A phenylalanine on one of the target's helices sat in the middle of this binding site, with an aspartate beside it and a short loop just before it. The target was a thioredoxin-related protein from Alphaproteobacteria, and its partner was a helical minibinder of 76 residues.

Target sequence: MLRSFVLSAAMTVAFFSLAKAETVLLMAEERGCYWCARWTEEIGPIYPKTAVGKTAPLIRYNRRDETPDVLLTNSVRFTPTFILAHDGQEVGRIEGYPGEDFFWALLKSLFTDANIAIDETGKTNDS

Starting binder: SEKMAEIRRFAREFRNWYIERKRQIRLAGERAERHRAAGRGRREDEEDLERQKEDHVAQTPQYARQFAQLARRILQ

All structures and binding effects described here came from computation, not from experiments. Each candidate carried one replacement in the binder and was compared with the parent sequence, meaning the best design up to that point.

## Lysine at position 70

L70K made predicted binding much weaker. In the parent sequence, this leucine on the binder's second helix rested against the target's F102, A105 and L106. With lysine there, the binder could not be placed reliably on the target. A likely reason was the cost of pushing a charged group into a greasy patch.

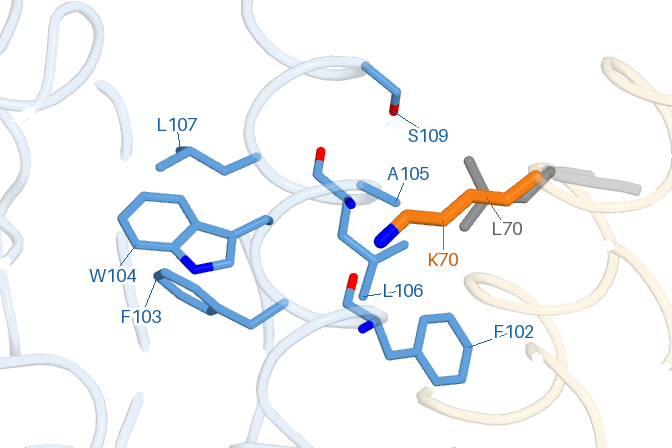
L70K overlaid on the parent's pose, with the old side chain in gray, the new one in orange and target residues, including F102, A105 and L106, in blue. Dashes in these pictures mark polar contacts in a single prediction; the description keeps to bonds found in a majority of the models.

## Arginine at position 10

F10R came out far behind in the prediction. The phenylalanine had reached from the first helix to the target's D101, F102 and A105, and no dependable complex emerged with arginine. Although arginine could in principle pair with D101, the nonpolar neighbors probably mattered more.

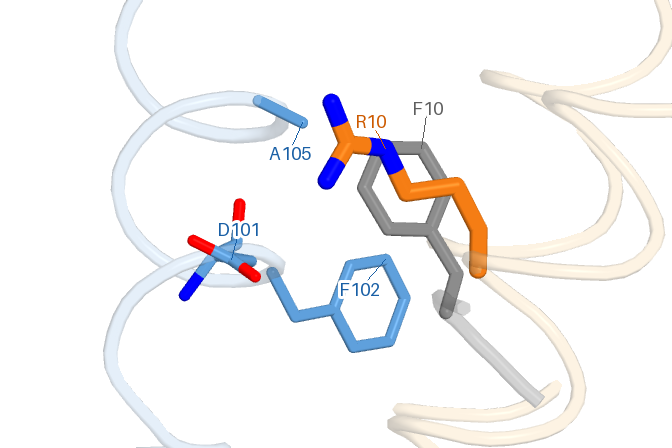
F10R beside target residues D101, F102 and A105.

## Proline at position 13

E13P was predicted to impair binding severely. The glutamate, on the first helix, had touched the target's G99 and D101 and hydrogen-bonded to the backbone of D101 and F102. The proline candidate had no convincing bound arrangement. Its side chain could not form those bonds, and it may also have distorted the helix.

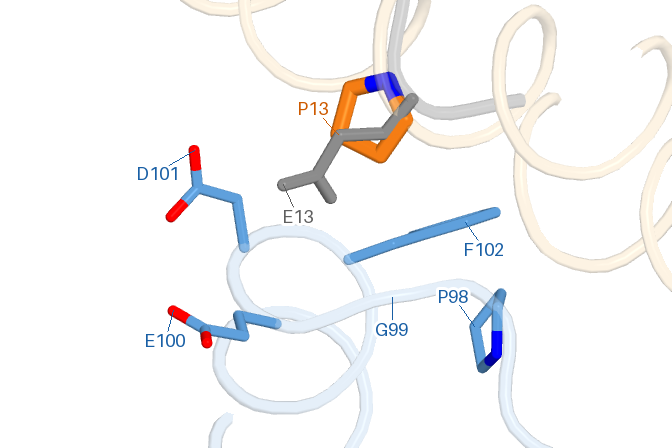
E13P with the target stretch from P98 to F102.

## Asparagine at position 13

With E13N, predicted binding was weaker. The replacement removed a negative charge that sat close to the target's D101, but asparagine only touched P98 and made none of glutamate's backbone hydrogen bonds. Elsewhere, binder Q59 gained a bond to the backbone of target E95, while binder W17 lost contact with P98. The lost bonds seemed to outweigh any relief from repulsion.

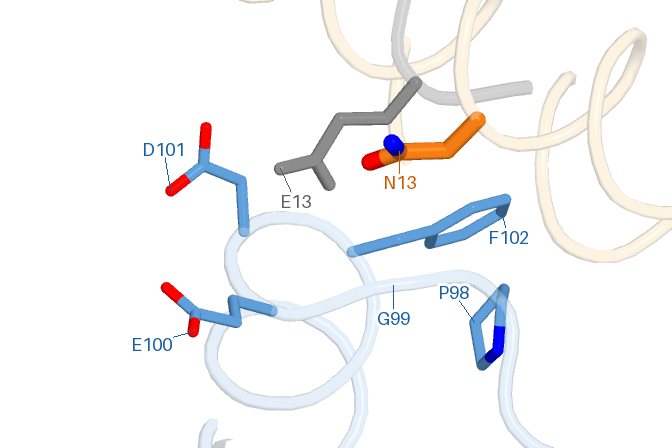
E13N near target P98, G99, E100, D101 and F102.

## Isoleucine at position 10

F10I came out ahead in the prediction and became the parent sequence. Isoleucine kept the contacts with target D101 and F102 but gave up A105. Binder E13 and Q66 gained hydrogen bonds to the target backbone at E100 and E95, respectively, while binder F67 and L70 lost touch with F102. A smaller side chain that was still hydrophobic may have let the helices settle more favorably.

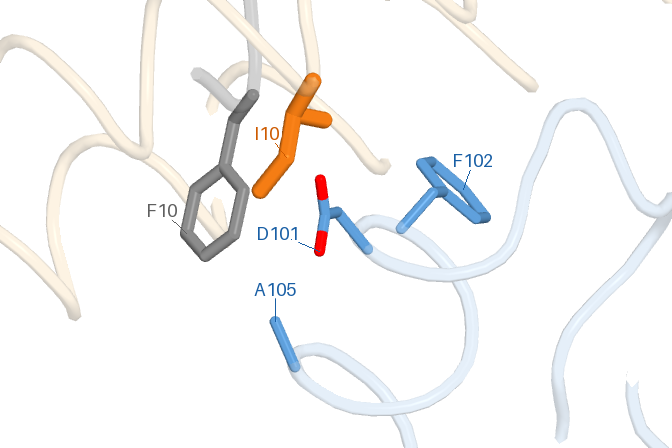
F10I facing the target's D101, F102 and A105.

## Tyrosine at position 9

R9Y was predicted to impair binding. Arginine on the first helix had formed a salt bridge with target D101, whereas tyrosine merely lay against it. Other contacts shifted in both directions, with binder F14 and L70 reaching target F102 and binder I10 leaving D101. The gains apparently did not make up for the missing positive charge.

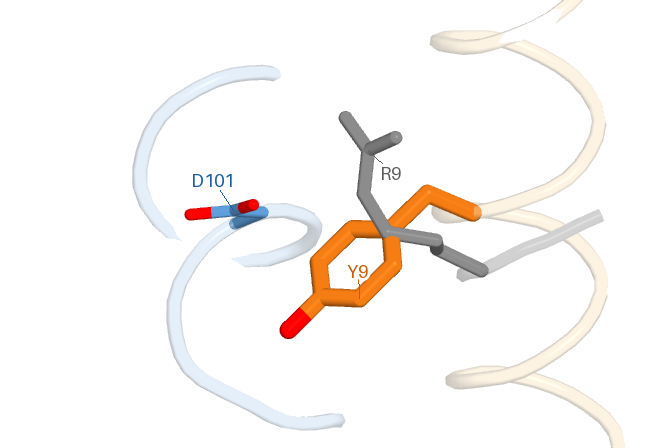
R9Y next to target D101.

## Tryptophan at position 9

Predicted binding was far weaker with R9W. Like tyrosine, tryptophan traded the salt bridge to target D101 for simple contact, and binder Q66 lost its bond to the backbone of target E95. Greater bulk might have added to the penalty, though the contacts did not explain why this ring fared so poorly.

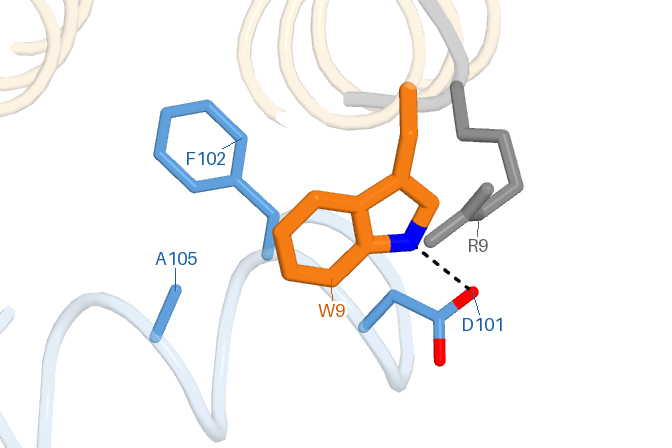
R9W with target residues D101, F102 and A105.

## Arginine at position 54

E54R made predicted binding much stronger and was carried forward with F10I. Neither side chain at this second-helix position held a lasting contact with the target. The changes appeared elsewhere: binder E13 met target E100, binder F14 met F102, and binder Y63 took over from Q66 in bonding to the backbone of E95. Reversing the charge may have suited a site with several acidic residues, or steadied the binder itself, but no direct contact accounted for the gain.

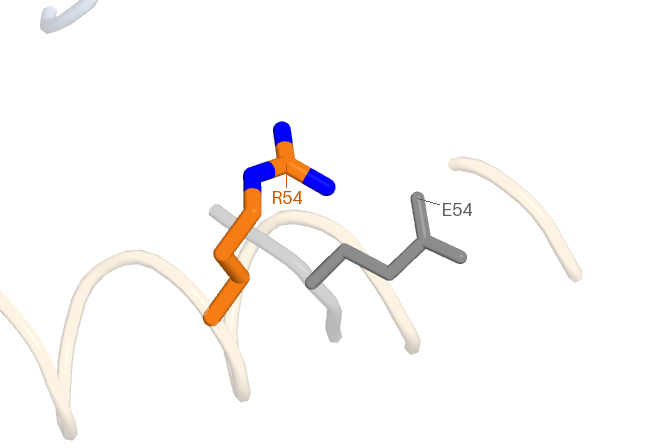
E54R on the binder, with no target residue near enough to be shown.

## Glutamate at position 10

I10E fell far behind the new parent sequence in the prediction. Isoleucine had nestled against target D101 and F102, and glutamate left the binder without a trustworthy placement. An acid here would probably have been doubly awkward, repelled by the aspartate and poorly solvated beside the aromatic ring.

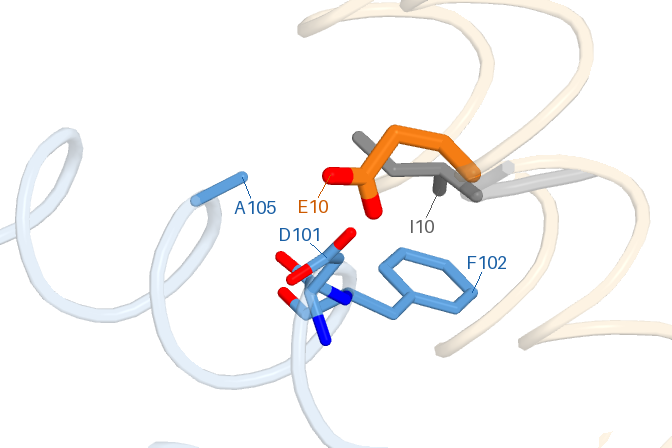
I10E overlaid on the parent's pose, beside target D101, F102 and A105.

## Glutamine at position 70

L70Q was predicted to impair binding sharply. Leucine touched target F102, A105 and L106 in this parent sequence. Glutamine kept A105 and L106 and added a hydrogen bond to target S109, but both it and binder Y63 lost contact with F102. Together with the lysine result, this suggested that the patch needed a nonpolar cover more than an extra polar bond.

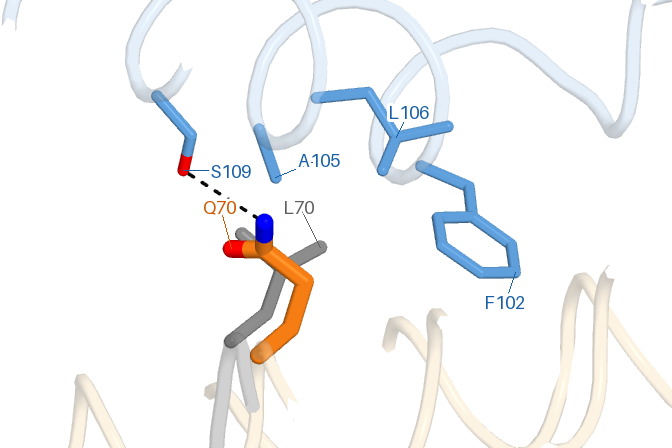
L70Q among target residues F102, A105, L106 and S109.

## Glutamine at position 10

I10Q left predicted binding much weaker. Where isoleucine had leaned on target D101 and F102, glutamine yielded no well-defined complex. Because glutamine is neutral, charge alone could not explain the pattern at this position. Polarity was what it shared with arginine and glutamate, making that the likelier problem.

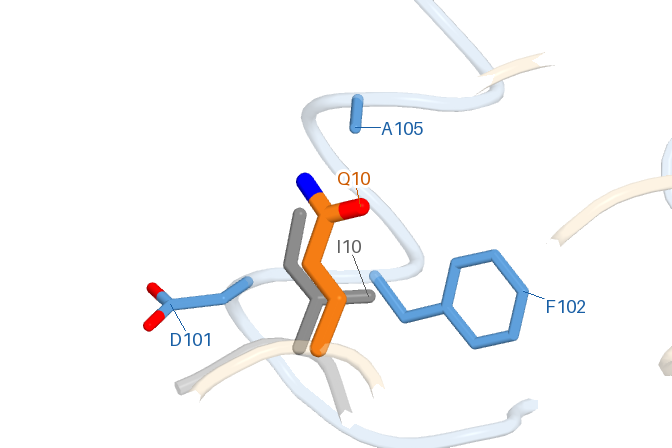
I10Q alongside the target's D101, F102 and A105.

## Serine at position 14

The F14S candidate came out far behind in the prediction. Both side chains reached target F102 from the first helix, but serine offered much less nonpolar surface. Binder Y63 also lost contact with F102, and binder Q59 lost a bond to the backbone of target E95. The large ring may have supported the surrounding interface as well as touching the target.

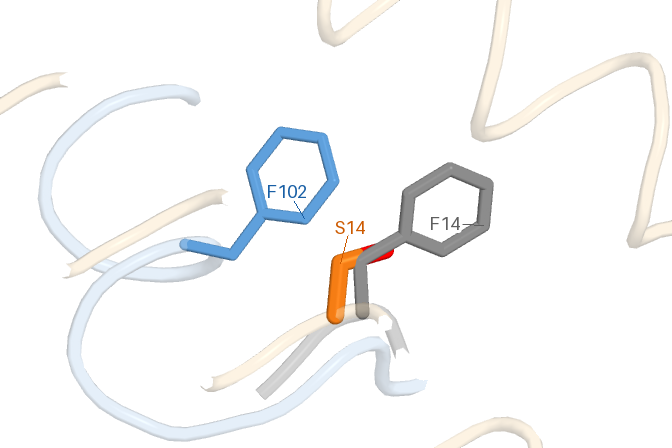
F14S opposite target F102.

## Arginine at position 13

Predicted binding became much weaker with E13R. Arginine formed a salt bridge with target E100 and touched D101, and binder E20 gained a salt bridge with target R38. However, glutamate's hydrogen bonds to the backbone of E100, D101 and F102 were gone, and binder L70 slipped off target L106. Complementary charge seemed a poor substitute for holding the backbone.

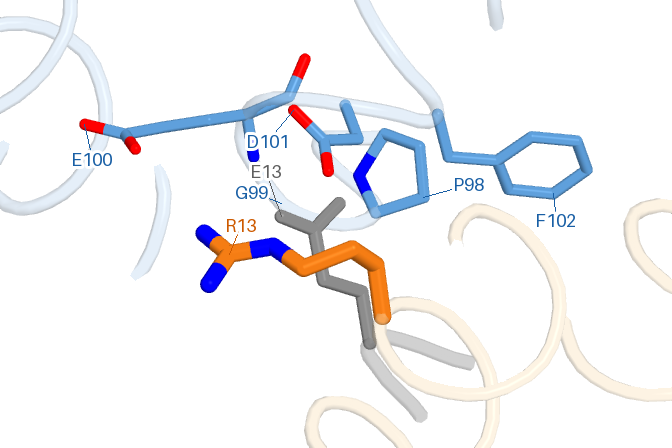
E13R by target residues P98 through F102, including E100 and D101.

## Serine at position 13

E13S was predicted to improve binding, and it joined F10I+E54R in the parent sequence. Serine hydrogen-bonded to the backbone of target P98 and F102 and fitted against D101 and F102. Binder I10 shifted from target D101 to A105, and binder R9 lost its salt bridge, so that pairing was evidently dispensable here. Unlike proline, asparagine and arginine, serine removed the like charge near D101 while still bonding to the backbone, which plausibly explained its advantage.

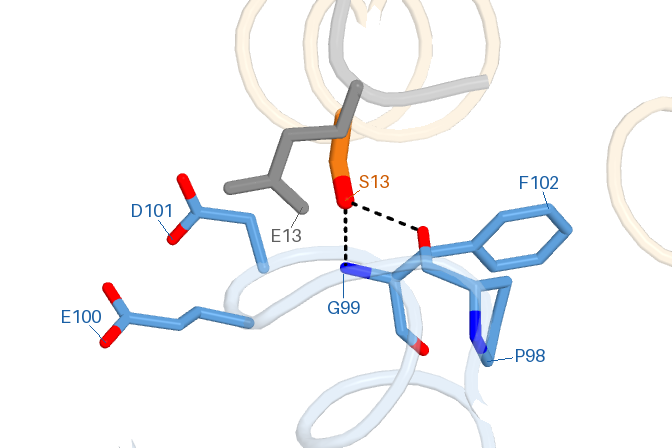
E13S against the target segment from P98 to F102.

## Tryptophan at position 58

A58W left predicted binding about the same, so alanine stayed. Both residues touched F78, on a target loop, from the binder's second helix. The much larger ring found no additional partner, suggesting that there was room here but little to gain by filling it.

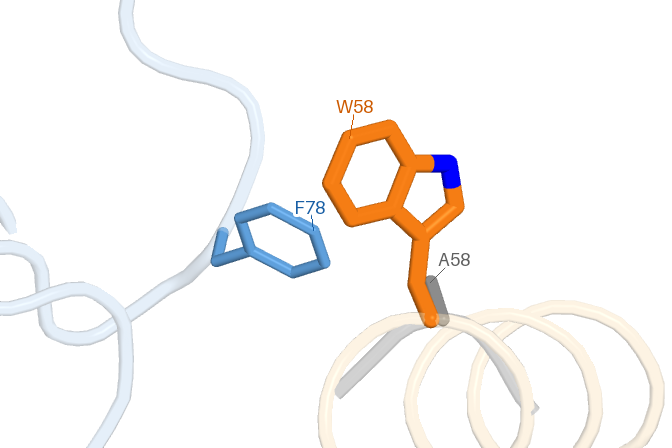
A58W beside target F78.

## Tryptophan at position 20

E20W came out behind in the prediction. Glutamate on the first helix had lain against target Y34 and W35 and hydrogen-bonded to Y34. Tryptophan kept the contacts but not the bond, while binder R21 lost touch with W35 and binder Q24 with Y34. Its bulk may have crowded those neighbors away from the target.

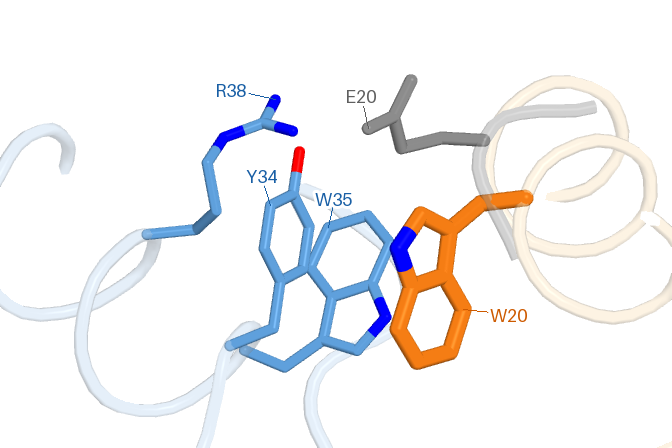
E20W with the target's Y34, W35 and R38.

## Arginine at position 24

Q24R made no appreciable difference to predicted binding and was not kept. Glutamine and arginine each reached target Y34 from the first helix. The added charge formed no salt bridge, and either long side chain appeared adequate for this contact.

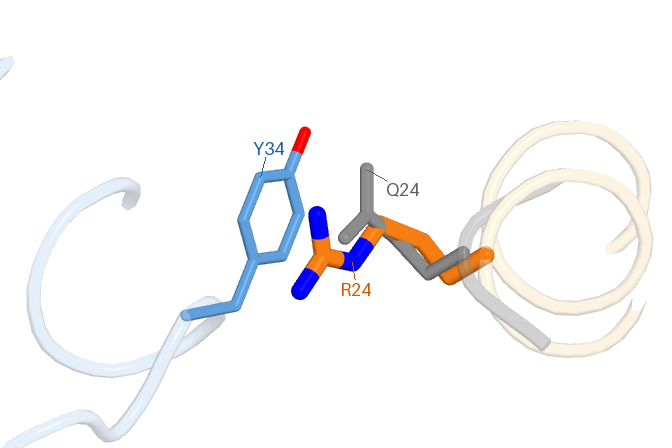
Q24R next to target Y34.

## Tyrosine at position 58

A58Y came out roughly level in the prediction, leaving the parent sequence unchanged. Tyrosine rested on target F78 as alanine and tryptophan had, another sign that size mattered little at this position.

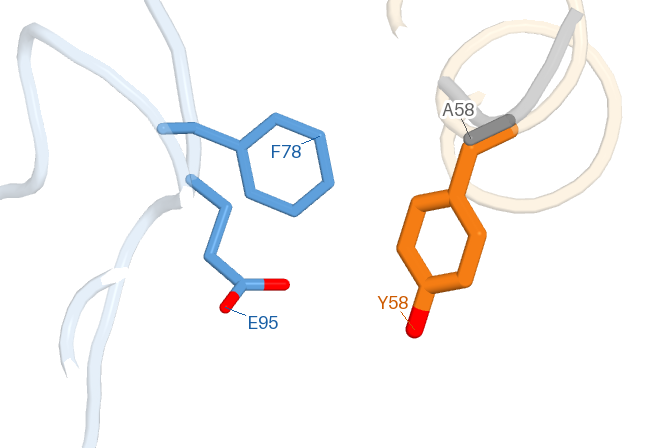
A58Y near target residues F78 and E95.

## What the predictions favored

The best design overall carried F10I+E13S+E54R. Its predicted binding was much stronger than that of the starting binder, and its interface was modelled with confidence.

Final binder: SEKMAEIRRIARSFRNWYIERKRQIRLAGERAERHRAAGRGRREDEEDLERQKRDHVAQTPQYARQFAQLARRILQ

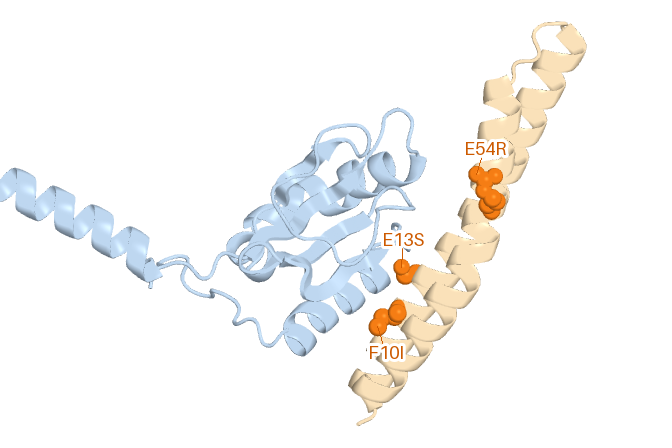
The whole final complex, with the target in pale blue, the binder in pale orange and the side chains of F10I+E13S+E54R as orange spheres.

Above all, the predictions favored a hydrophobic surround for the target's F102 and its neighbors A105 and L106. Binder I10, F14 and L70 supplied it, joined by Y63 and F67, which were never varied. Isoleucine was preferred to phenylalanine at position 10, and every polar or charged replacement at 10, 14 or 70 carried a large predicted cost.

Along the target's P98 to F102 stretch, the best option at binder position 13 was a small, neutral side chain that could hydrogen-bond to the backbone. Proline, asparagine and arginine were choices to avoid there. Arginine was favored over aromatic rings at position 9, near target D101, and strongly over glutamate at 54, despite having no steady contact.

Farther out, the predictions preferred a hydrogen-bonding glutamate to a bulky tryptophan at binder position 20, facing target Y34 and W35. Positions 24 and 58 were more forgiving, accepting the larger side chains tried without any clear predicted benefit.